Designing a minibinder against a nucleotidyltransferase from Acidihalobacter prosperus

Target sequence: MLEEGVHDFAMAKHKASQRLRVVGRRHLPSNREIEAAMQDHRRLFFDEEDRAALHELRERALQAMQLLEGFQPRLVGAALNGTAGLGSRAVLHVFAEAVEDVIFVLMDRRISYRESERVLREGRMARAYPALLLRLGDEEVEVVVFPSDGLRRAPPSPVDGRPMRRADMAELRRLMASGGVPA

Starting binder: SEAERADRDHIFKAFMEFLEEIEERLENLAEEPVDSEEKREFKRRELEKAKRALEPLKVLAKLANLTDEQRKILEKIIDALLEMAEEQLEELD

All structures and binding changes described here are computed predictions, not experimental observations.

Round 1. L63R replaces a leucine in the binder's second helix that rests against target L20. Binding is predicted to be essentially unaffected, and the starting design remains the incumbent. The arginine lies against target G24 instead, so one small contact seems to stand in for another.

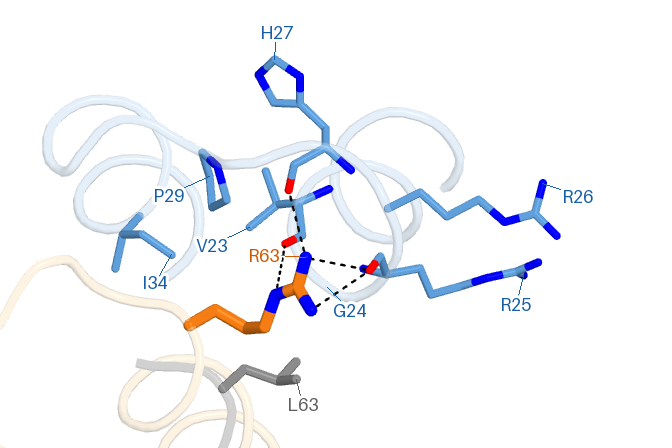
L63R near target G24 and P29, with the old side chain gray, the new one orange and target residues blue. Dashes in these pictures mark polar contacts in a single prediction; the text follows the consensus of the predictions, so the two can differ.

Round 2. I11Y, E21P, L60D and L63N arrive together. In the first helix, I11 touches target N31, I34 and E35, while E21 forms a salt bridge with target R42 and touches F46. In the second, L60 covers target I34, A37 and M38, and L63 meets L20. This variant is predicted to grip the target far worse, and is dropped. It has no reliable modelled placement. Proline may disrupt the helix, and aspartate would put a charge against a greasy patch, but neither can be singled out.

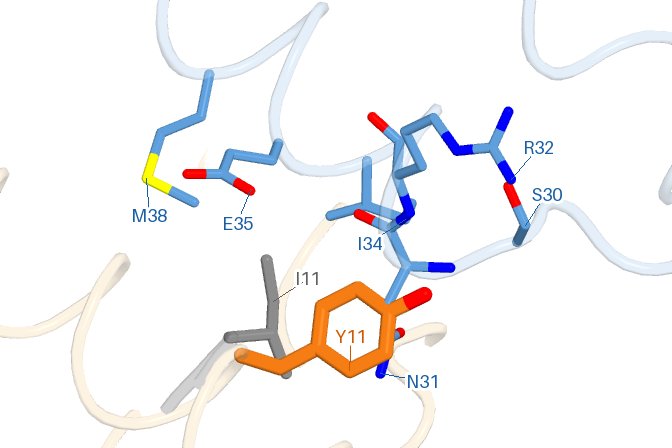
I11Y, overlaid on the earlier pose, near target N31, I34, E35 and M38.

Round 3. E20N alters a first-helix residue with no lasting target contact, and E46Q a second-helix glutamate close to target D50. Together they improve predicted binding, giving a new incumbent. N20 stays clear of the target, Q46 only grazes D50, and binder L63 gains contact with target P29. Relief of repulsion between neighbouring acids is the likely reason, though E46Q is not tested alone.

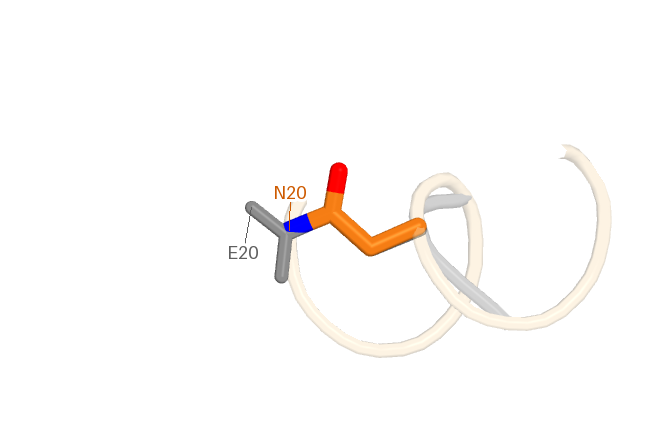
E20N, with the old binder overlaid on the new pose and no target residue near enough to draw.

Round 4. I11E changes the isoleucine against target N31, I34 and E35, and P56N a second-helix proline against target H41. The pair makes the binder bind no differently in the model, so the incumbent stays. E11 still touches N31 and I34 but brings its charge near E35, while N56 hydrogen-bonds to H41. The binder shifts, gaining contacts with target N81 and T83 and losing others, including its R25 salt bridge to target D50. Gains and losses may cancel.

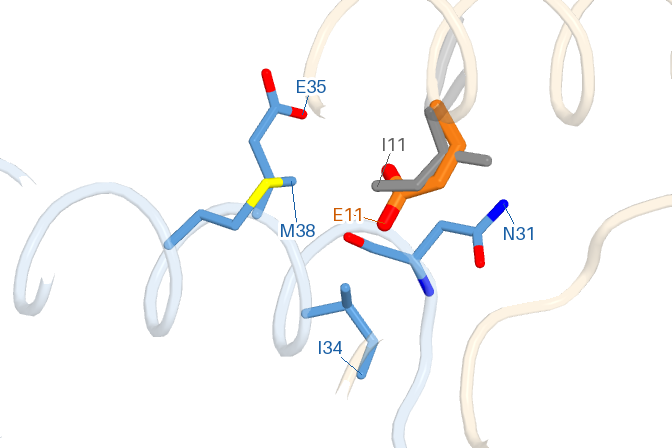
I11E beside target N31, I34 and E35, with the old binder overlaid on the new pose.

Round 5. The substitutions are E23M, N28D, A53V and P56A. In the first helix, E23 has no stable partner and N28 brushes target A78 and T83. In the second, A53 touches target F45 and P56 touches H41. Predicted binding goes up, and all four enter the incumbent. V53 and A56 keep those partners, D28 skims target N81 and T83, and M23 makes no steady contact. The pose shifts: binder L29 reaches target T83 and binder E32 reaches G77 and A78, while some contacts elsewhere lapse. Valine offers F45 more nonpolar surface and alanine suits a helix better than proline, but the credit belongs to the set.

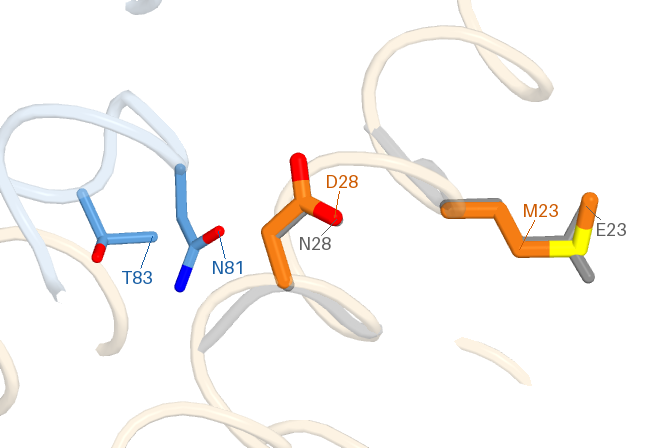
N28D and E23M, with target N81 and T83 and the old binder overlaid on the new pose.

Round 6. Here H10M and E32K are examined. First-helix H10 hydrogen-bonds to target E35, and loop residue E32 touches target G77 and A78, hydrogen-bonding to the A78 backbone and to N81. Predicted binding is little changed, and neither is kept. M10 hardly reaches E35, while K32 bonds to the backbone of target G87. As the binder shifts, its E21 and E24 engage target T83, but its L29, P33 and D35 lose partners, apparently an even trade.

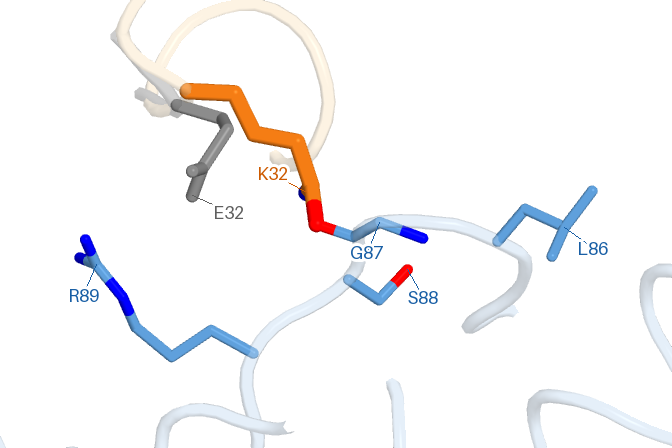
E32K near target G87, with the old binder overlaid on the new pose.

Round 7. E27M changes a first-helix residue with no steady partner, and E32T the same loop glutamate that holds target A78 and N81. With these, the binder is predicted to grip better and becomes the incumbent. M27 settles against target P158, and T32 only brushes G87. Binder E21 and E24 again engage T83, with the same losses at L29, P33 and D35. Since both rounds rearrange similarly, the nonpolar contact of methionine with the proline ring plausibly makes the difference, although it is not isolated.

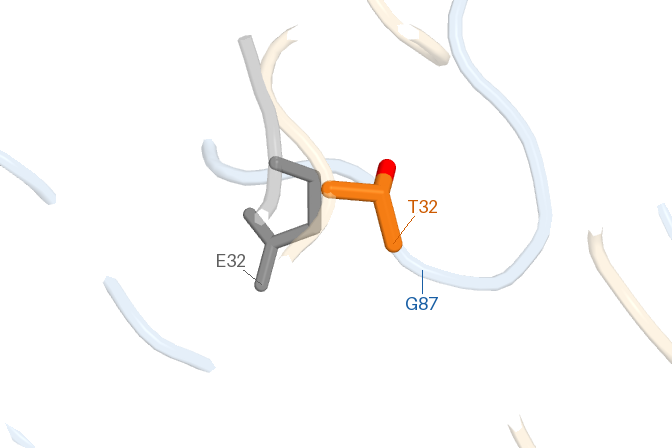
E32T beside target G87, with the old binder overlaid on the new pose.

Round 8. F42I replaces a second-helix phenylalanine that leans on target L86. It improves predicted binding on its own and is carried forward. I42 still meets L86, binder D28 gains contact with target A78, and binder E24 loses a hydrogen bond to T83. The smaller, branched side chain may fit this target loop more comfortably, though the contacts alone do not show why.

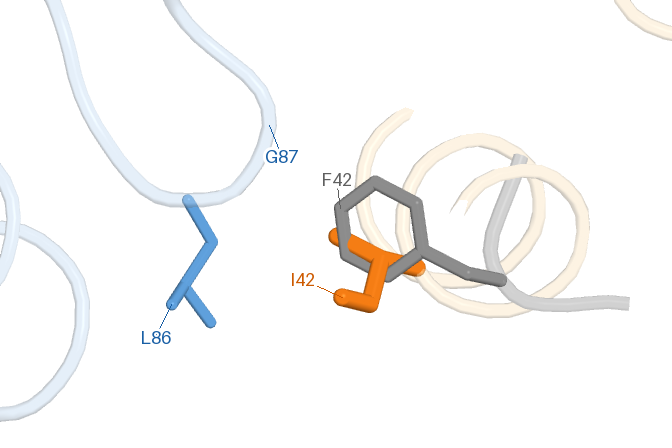
F42I beside target L86 and G87.

Round 9. A14K changes a first-helix alanine against target M38, and E83Q a third-helix residue off the interface. The model has the binder binding no differently, so the incumbent stands. K14 touches both M38 and E35 of the target, and Q83 gains no partner. Lysine's hydrocarbon stem may preserve the M38 contact, but no salt bridge with E35 appears.

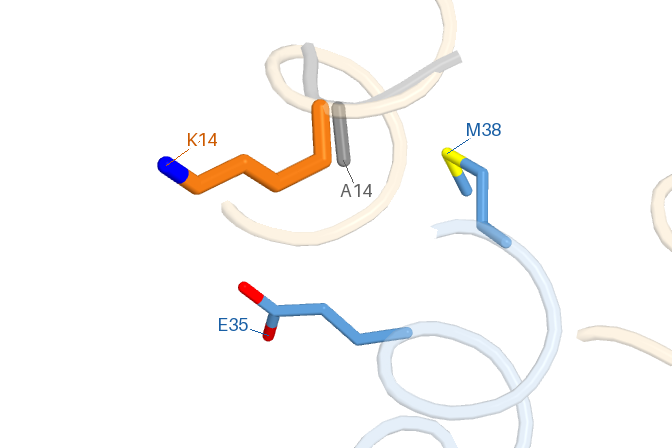
A14K beside target E35 and M38.

Round 10. R8Q alters a first-helix arginine that grazes target N31, and K62A a second-helix lysine without a stable contact. Predicted binding stays flat, and both are set aside. Q8 likewise grazes N31 and A62 remains unengaged, suggesting that neither position contributes much.

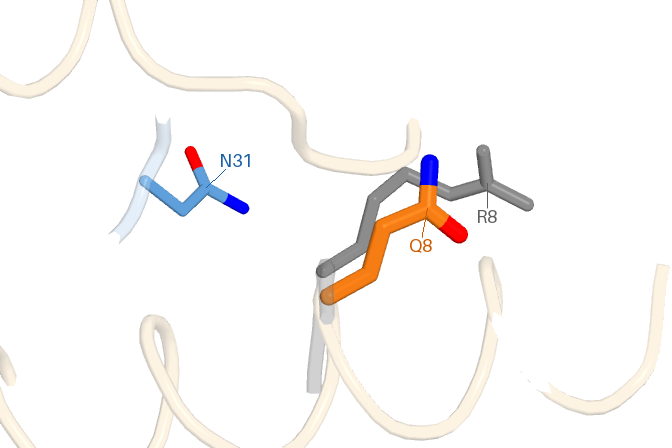
R8Q near target N31.

Round 11. Here L26Q and R52K are examined, in the first and second helices, where neither old residue keeps a target contact. Computed binding is much the same, and the incumbent stays. Neither replacement engages the target. Binder K39 comes near the like-charged target R89, at no evident cost.

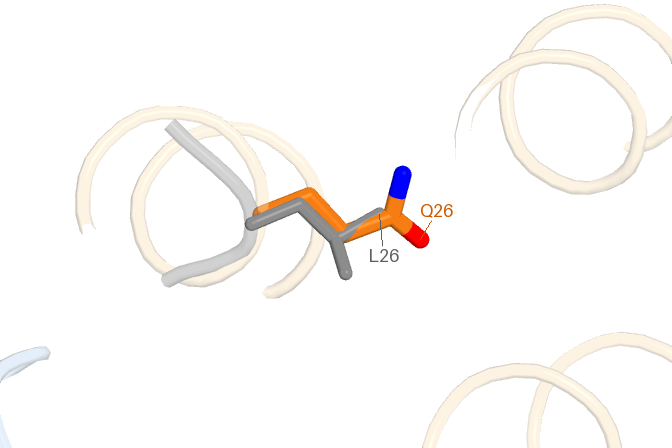
L26Q, with no target residue near enough to draw.

Round 12. E83Q and E86D change third-helix glutamates with no lasting target contact. With them, the binder is predicted to grip about the same, and they are not adopted. The new residues also stay off the interface, which probably explains the indifference.

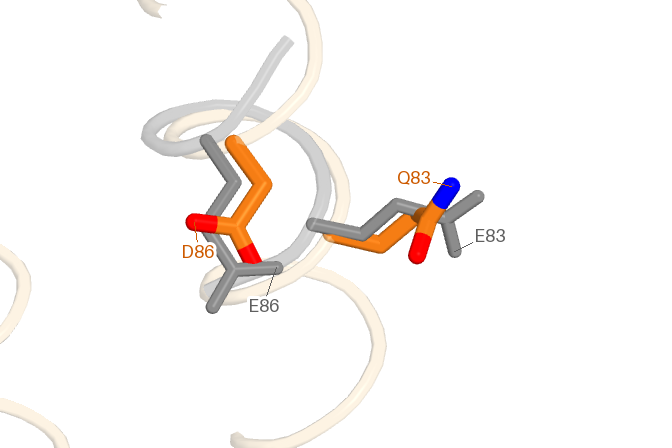
E83Q and E86D, with no target residue near enough to draw.

Round 13. The substitutions are R25L, I42V, K49A and A50S. First-helix R25 touches target F45 and G85, forms a salt bridge with D50, and hydrogen-bonds to S88 and the L86 backbone. In the second helix, K49 lies against target F45, bonds to its backbone and forms salt bridges with D47 and D50; I42 meets target L86, and A50 skims F45. The set severely impairs predicted binding and is discarded. The model cannot place this variant with confidence. Losing both positive charges facing the acidic patch is the likeliest cause, though the other substitutions may contribute.

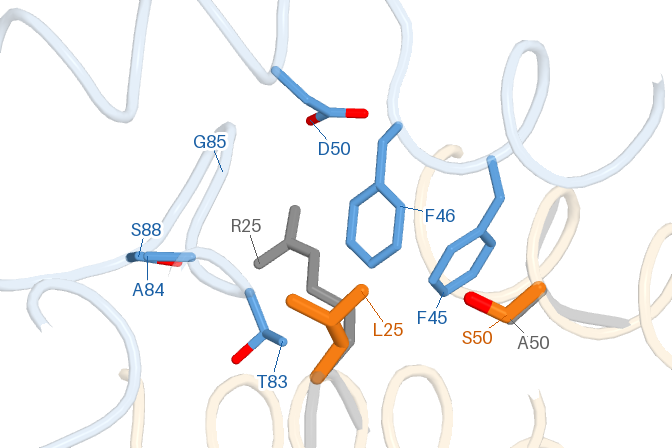
R25L and A50S, overlaid on the earlier pose, near target F45, D50 and S88.

Round 14. D7N changes a first-helix aspartate that touches and hydrogen-bonds to target N31. It makes the binder bind no differently in the model and is not retained. N7 preserves both interactions, and binder E24 gains a hydrogen bond to target N81. Pairing with the neutral N31 amide apparently needs no charge.

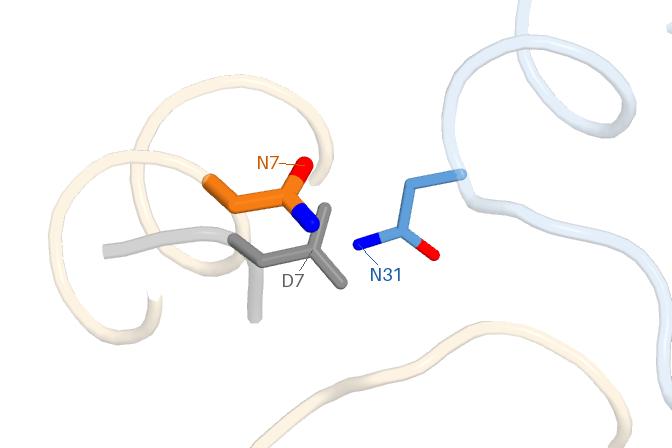
D7N beside target N31.

Round 15. P33D replaces a loop proline against target R89, and A56Y the second-helix alanine against target H41. If both are applied, predicted binding stays flat, so the incumbent holds. D33 forms a salt bridge with R89 and Y56 still touches H41, while binder A14 and E24 add contacts with target E35 and T83, respectively. An exposed salt bridge may gain little because water competes for both charges.

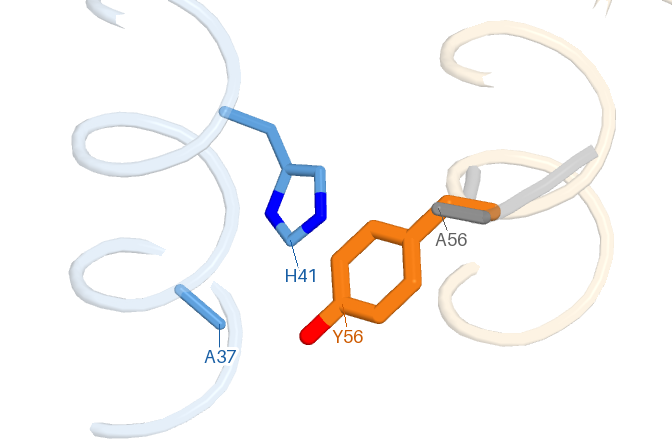
A56Y near target A37 and H41.

The best design is the incumbent from round 8, carrying E20N, E23M, E27M, N28D, E32T, F42I, E46Q, A53V and P56A. It is predicted to bind far better than the starting design, with a confidently modelled interface.

Final binder: SEAERADRDHIFKAFMEFLNEIMERLMDLAETPVDSEEKREIKRRQLEKAKRVLEALKVLAKLANLTDEQRKILEKIIDALLEMAEEQLEELD

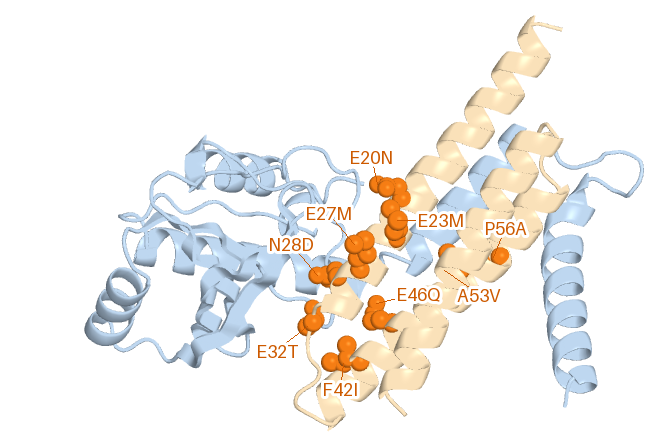
The final complex, with the target pale blue, the binder pale orange and side chains changed from the start as orange spheres.

For this target, the predictions favor a nonpolar face along the helix bearing I34, A37, M38 and F45, supplied by binder I11, A14, F15, F18, I22, V53 and L60. They favor long, positive side chains at binder 25 and 49, facing target D50 and, for 49, D47, with a neutral residue nearby at 46. Acids at binder 21 and 31 pair with target R42 and R118, and either aspartate or asparagine at 7 suits target N31. Along the target's loops, they favor isoleucine over phenylalanine at binder 42 against L86 and, less certainly, methionine at 27 against P158. Binder position 56 accepts varied side chains, and the third-helix substitutions tried make little difference.

The predictions argue against stripping the positive charges from 25 and 49, placing an acid at 46 or 60, or putting proline in the middle of the first helix, although each warning rests on substitutions made in combination.